The starting design was a helical minibinder of 94 residues that lay with its second and third helices against several loops and a short helix of plastocyanin, a copper-containing electron carrier in photosynthesis.

Target sequence: IEIKLGGDDGALAFVPGSFTVAAGEKIVFKNNAGFPHNIVFDEDEVPAGVDASKISMSEEDLLNAPGETYAVTLSEKGTYSFYCSPHQGAGMVGKVTVQ

Starting binder sequence: LERYLRRFERLRRKYLGGEPGALPEDFRTTAEGDLRFINSTRNFKKAEKQVDIFERYFRIFIRLLRDEELKERMFKLADATVELMREFIRELRQ

All structures and changes in binding were computed, not measured. From binder helix 2, Asp26 and Thr30 met target His87, and Phe37 covered target Gln88 and Gly89. Along helix 3, Lys46, Lys49 and Arg56 faced the target's acidic Asp44, Glu59 and Glu60, while Gln50, Ile53, Tyr57 and Phe61 lined a target surface formed by Ser85, Pro86, Leu62 and Pro36. Each mutant was compared with the parent sequence, meaning the best design up to that point.

Predicted affinity following Y57V turned out lower, and the parent sequence was kept. Tyr57 had rested against target Leu62 and Pro86, whereas the valine mutant could not be placed reliably. Valine was probably too short to span that hydrophobic surface.

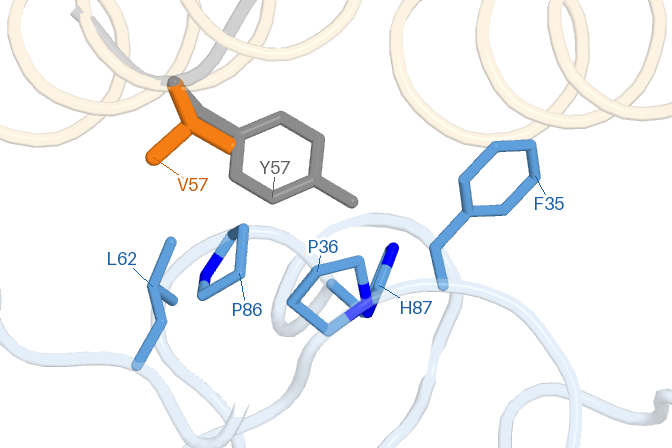
Y57V near target Leu62 and Pro86, with the old side chain in gray, the new one in orange and target residues in blue. Throughout, dashed lines are the polar contacts of just the one model drawn; the text counts only contacts that most of the models share.

The G33S mutant was predicted to bind far less tightly and was set aside. Gly33 had just grazed target Gly89 and Ala90, and with serine the binding mode became uncertain. Helix 2 may have approached the target too closely here to admit a side chain.

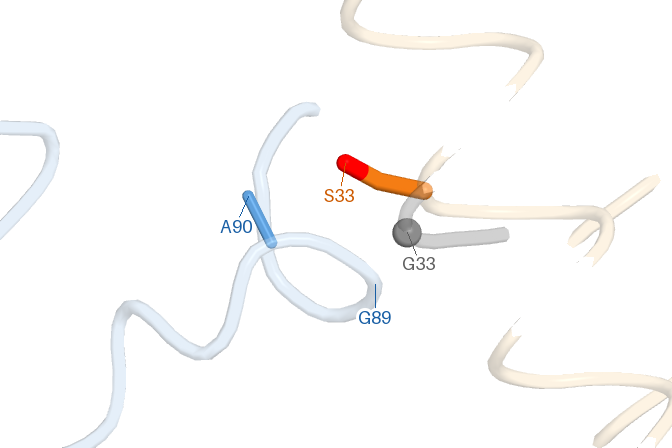
G33S beside target Gly89 and Ala90.

The modelled complex bearing D26H was likely tighter, and this mutant became the parent sequence. Histidine preserved the aspartate's hydrogen bond to target His87 and added packing against target Leu12, Phe35 and His87. A ring presumably suited this largely nonpolar patch better than a carboxylate. Elsewhere, binder Gln50 gained a hydrogen bond to target Gln88, and binder Tyr57 one to the backbone of target Pro36.

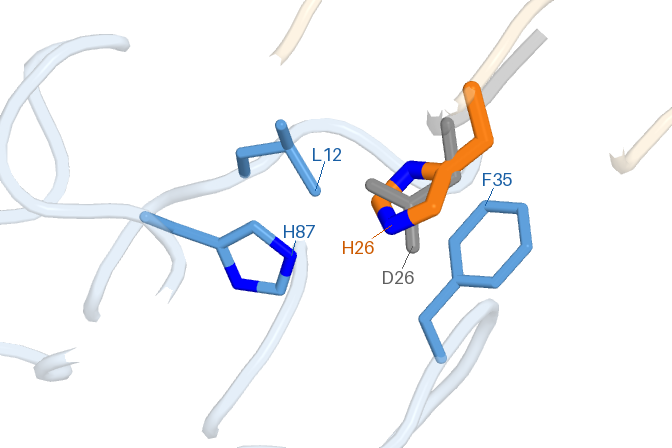
D26H with target Leu12, Phe35 and His87.

By the model's reckoning, K46A gave a much weaker binder, so lysine was retained. Lys46 had formed a salt bridge with target Asp44, which alanine could not supply. No dependable arrangement emerged for the mutant, suggesting that the charge pair helped to position helix 3.

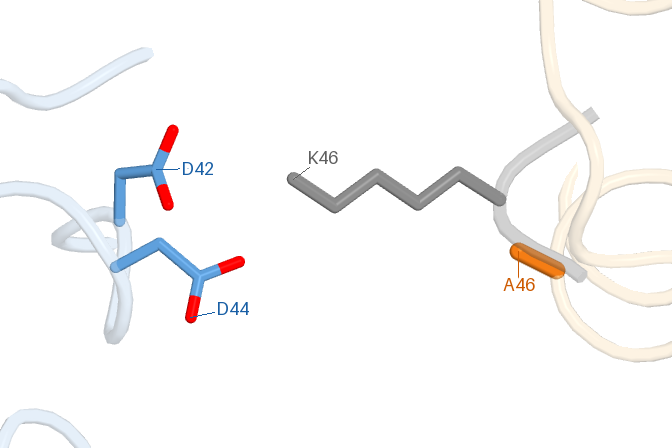
K46A near target Asp42 and Asp44.

Computed affinity after F37T fell sharply, and the mutation was dropped. Phe37 had lain across target Gln88 and Gly89, but the threonine mutant's placement was unresolved. Glycine leaves backbone exposed for a flat ring to cover, and a short, branched residue probably could not do the same.

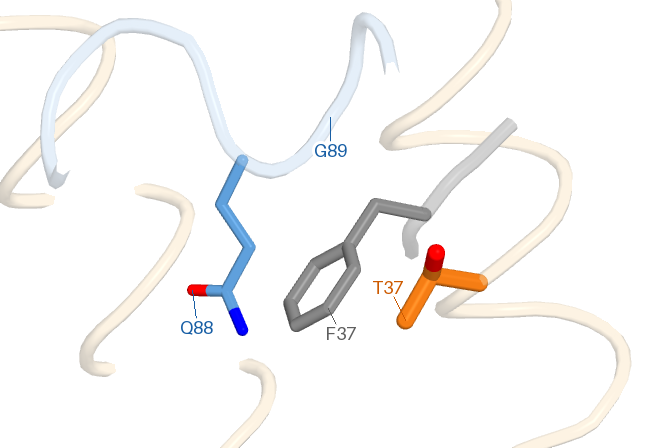
F37T beside target Gln88 and Gly89.

The F61Q mutant was predicted to bind far more tightly and was carried forward with D26H. Both side chains contacted target Pro36, while neighboring binder Tyr57 gained packing against that proline and lost a hydrogen bond to target His87. Removing a bulky ring may have eased crowding, although the contacts alone did not explain so large a gain.

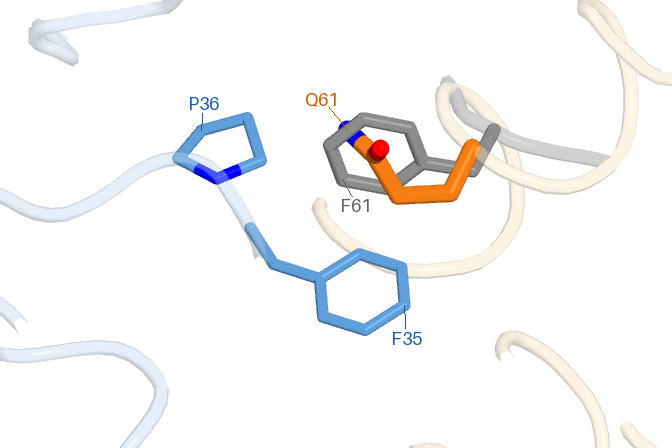
F61Q with target Phe35 and Pro36.

With R66K, the modelled complex was about as tight as before, and the parent sequence stood. Neither residue made lasting contact with the target from this binder loop, and the positive charge was conserved.

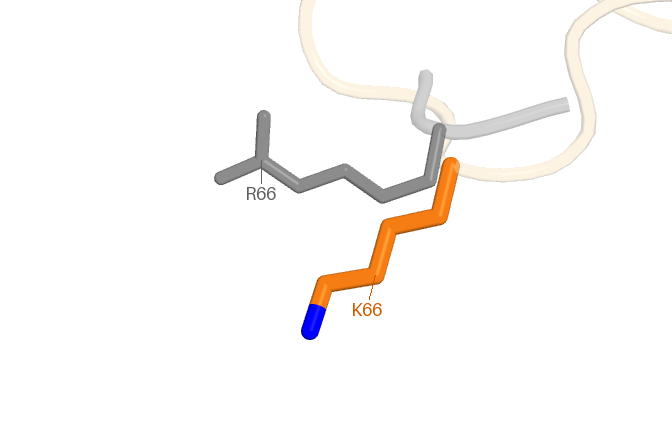
R66K, with no target residue near enough to draw.

The model rated Y57I a much weaker binder, and tyrosine stayed. Tyr57 had touched target Pro36, Leu62, Pro86 and His87 and hydrogen-bonded to the Pro36 backbone; isoleucine reached only Pro86. Hydrophobicity without the ring's reach seemed insufficient, despite new packing of binder Lys49 and Gln50 against target Glu59 and Gln88, respectively.

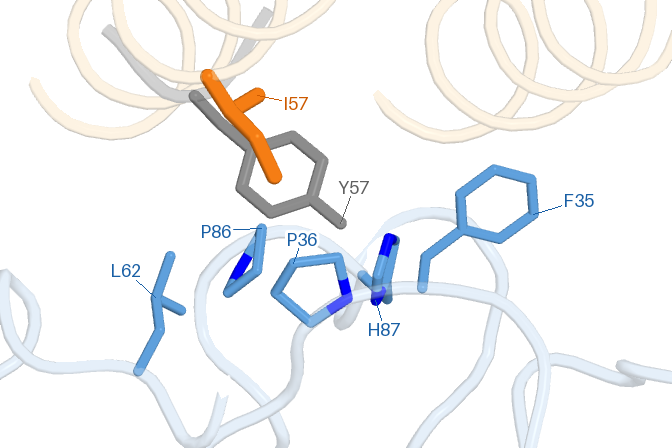
Y57I among target Pro36, Leu62, Pro86 and His87.

Predicted affinity following T30V was higher, and the mutation joined D26H and F61Q in the parent sequence. Threonine had leaned on target His87, whereas valine only brushed target Leu12, Pro86 and His87. Binder Tyr57 also switched its hydrogen bond from the target's Pro36 backbone to His87. Exchanging a hydroxyl for a methyl group plausibly matched the nonpolar surroundings with little change in size.

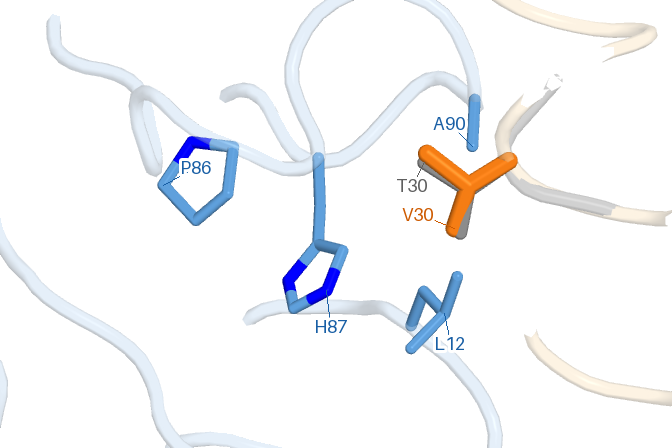
T30V near target Leu12, Pro86 and His87.

The K71R mutant was expected to bind about as tightly as the parent sequence and was not adopted. At this position in binder helix 4, neither basic side chain consistently engaged the target.

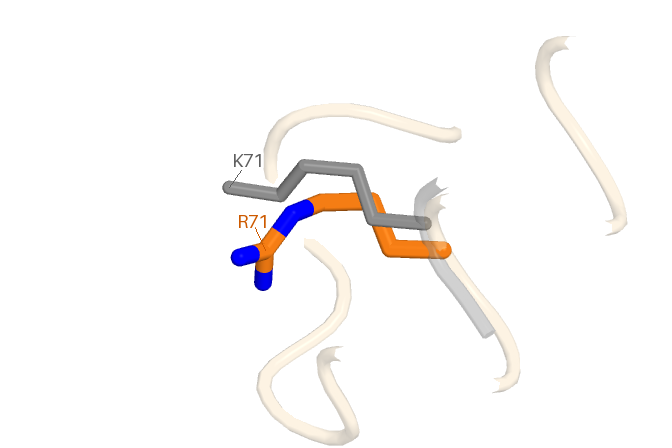
K71R, with no target residue within drawing range.

The complex carrying H26R was predicted to be far looser, so histidine was kept. Arginine still touched target Leu12 and reached target Gly34, bonding to its backbone, but gave up target Phe35 and His87. Packing of binder Phe37 against target Gly89 and binder Tyr57 against target Leu62 also disappeared. A long, charged chain appeared to be a poor substitute for the compact ring.

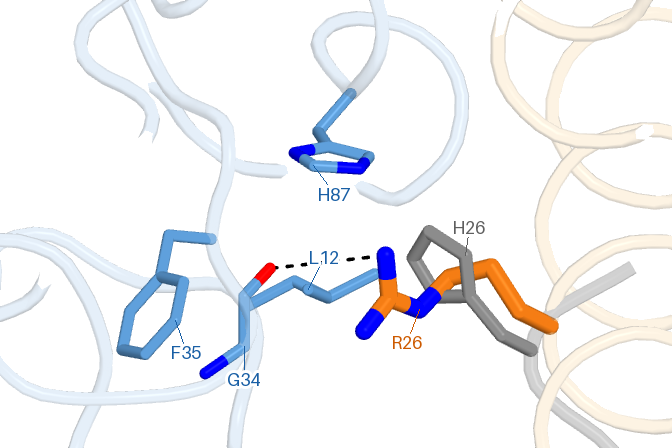
H26R with target Leu12, Gly34, Phe35 and His87.

By the model's estimate, E69G gave about as good a binder as the parent sequence, which remained in place. Neither glutamate nor glycine held a persistent target contact from this site in helix 4.

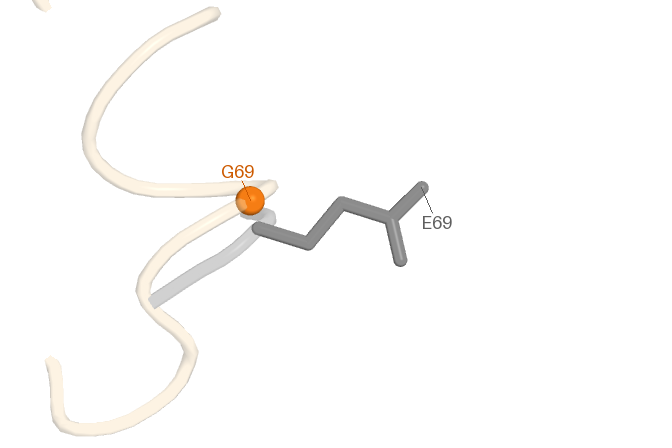
E69G, with no target residue close enough to show.

Computed affinity after V30W was much lower, and valine was retained. In place of valine's light contacts, tryptophan pressed against target Pro86, and the binder shifted. Binder Glu25 and Thr29 moved onto target Phe35. Binder His26 met target Pro36 but lost its packing with target Leu12 and Phe35 and its hydrogen bond to His87. The indole was probably too large for the original fit.

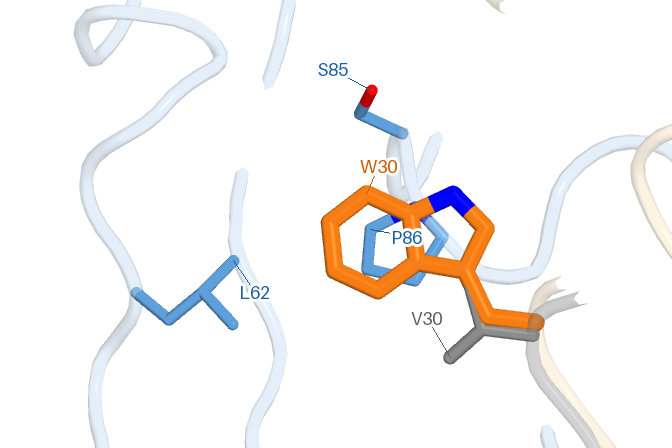
V30W near target Leu62, Ser85 and Pro86, with the old binder overlaid on the new pose.

The Q61I mutant was predicted to bind about equally well, and glutamine stayed. Isoleucine maintained the contact with target Pro36, although binder Tyr57 lost its packing against target Leu62. This suggested that the benefit of F61Q owed more to removing phenylalanine than to adding an amide.

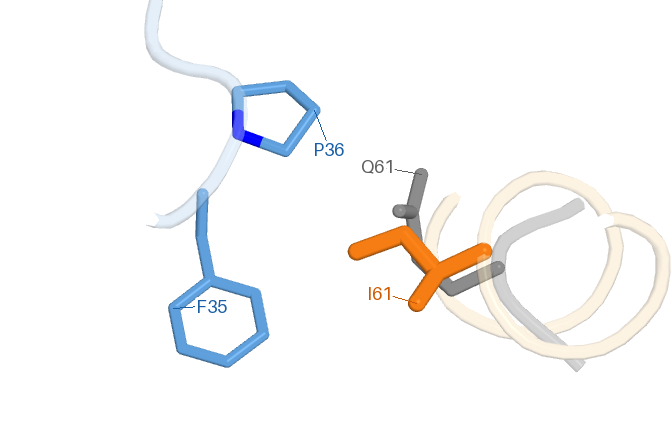
Q61I beside target Phe35 and Pro36.

The modelled complex bearing Y57W was likely much looser, and the mutation was discarded. Tryptophan kept contact with target Leu62 and Pro86 and, like binder Leu23, picked up target Phe35. However, it neither touched nor hydrogen-bonded to target His87, so tyrosine's shape and hydroxyl seemed to matter more than extra aromatic surface.

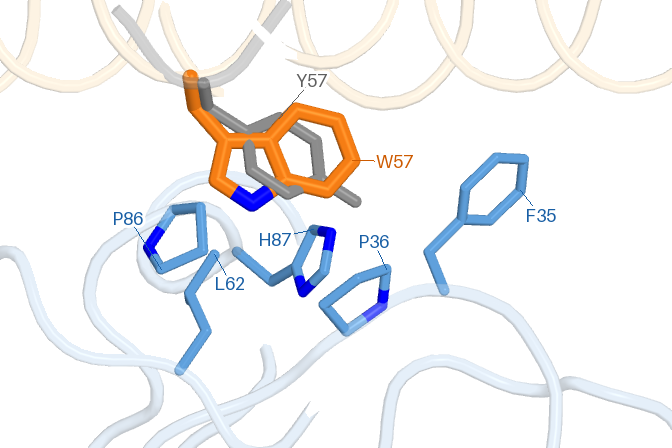
Y57W among target Phe35, Leu62, Pro86 and His87.

The model judged Q50Y a weaker binder, leaving the parent sequence unchanged. Glutamine had hydrogen-bonded to target Gln88 and the Ser85 backbone. Tyrosine kept only the former bond and lay against target Gln88 and Gly89, which binder Phe37 no longer covered. The salt bridge from binder Lys46 to target Asp44 also broke, suggesting that the new ring displaced more useful interactions.

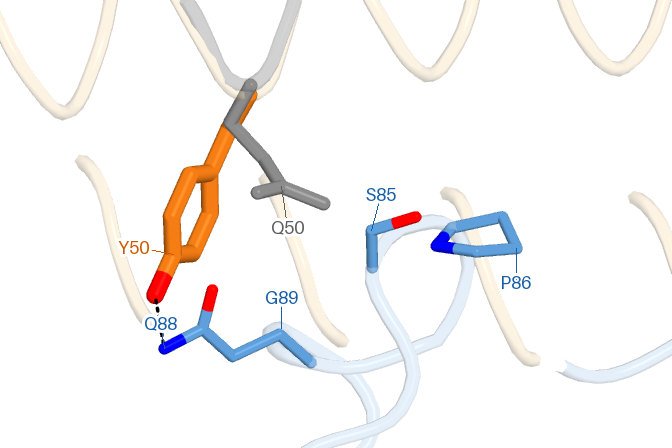
Q50Y with target Ser85, Gln88 and Gly89.

Predicted affinity following D34P dropped steeply, and aspartate was kept. Asp34 had only skimmed target Pro86 and Gly89, and proline made no stable contact. Although binder Val30 settled against target His87, binder Phe37 left target Gln88 and Gly89, and binder Gln50 lost its bond to target Ser85. Proline lacks a backbone amide hydrogen and may have distorted helix 2.

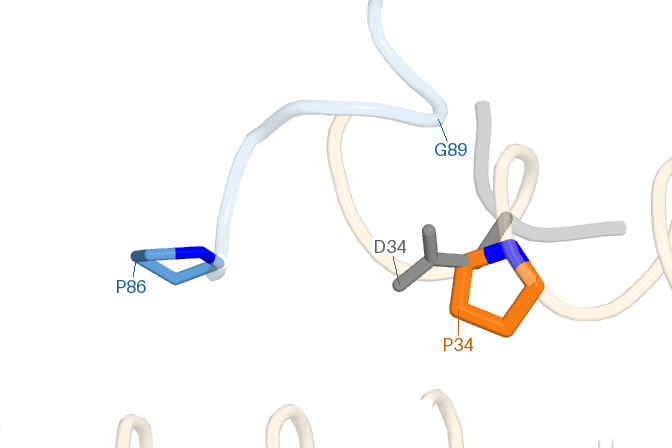
D34P near target Pro86 and Gly89.

The Q50L mutant was expected to bind about as tightly as the parent sequence and was not taken forward. Leucine gave up the hydrogen bonds to target Ser85 and Gln88 and made only glancing contact with target Gly89. Those bonds thus appeared dispensable, consistent with bulk having been the difficulty in Q50Y.

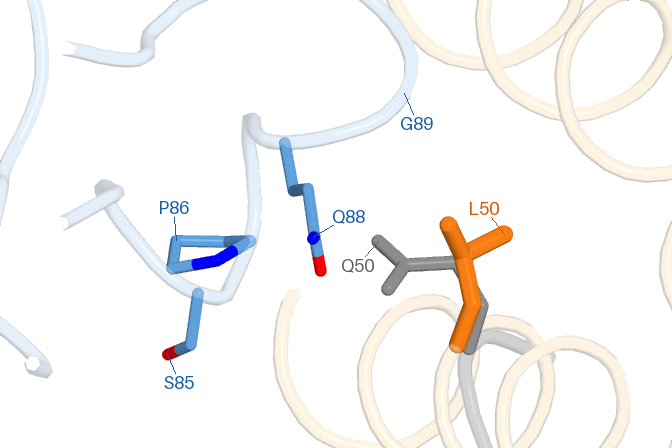
Q50L beside target Ser85, Gln88 and Gly89.

The best design overall combined D26H, T30V and F61Q. It was predicted to bind far more tightly than the starting design, through a confidently modelled interface.

Final binder sequence: LERYLRRFERLRRKYLGGEPGALPEHFRTVAEGDLRFINSTRNFKKAEKQVDIFERYFRIQIRLLRDEELKERMFKLADATVELMREFIRELRQ

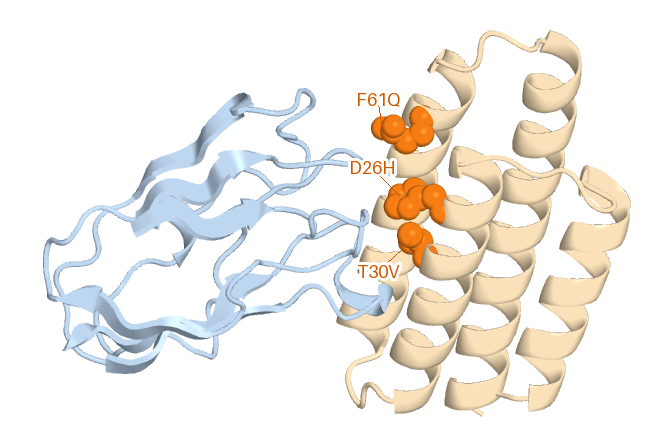
The final complex, with the target in pale blue, the binder in pale orange and side chains differing from the start as orange spheres.

Taken together, the predictions favored three well-fitted rings on the binder: histidine at 26 against target Leu12, Phe35 and His87, phenylalanine at 37 over target Gln88 and Gly89, and tyrosine at 57 across target Leu62, Pro86 and His87. They also favored a positive charge at binder position 46, opposite target Asp44. Binder Lys49 and Arg56 formed further salt bridges with target Glu59 and Glu60, and binder Ile53 lay on target Ser85 and Pro86, but these positions were not varied.

Around these anchors, the predictions preferred binder residues of modest size: glycine at 33, valine at 30, glutamine or leucine at 50, and glutamine or isoleucine at 61. They argued against bulky aromatics at 30, 50 and 61, aspartate or arginine at 26, and proline at 34 within helix 2, and they showed no benefit from the mutations made away from the interface.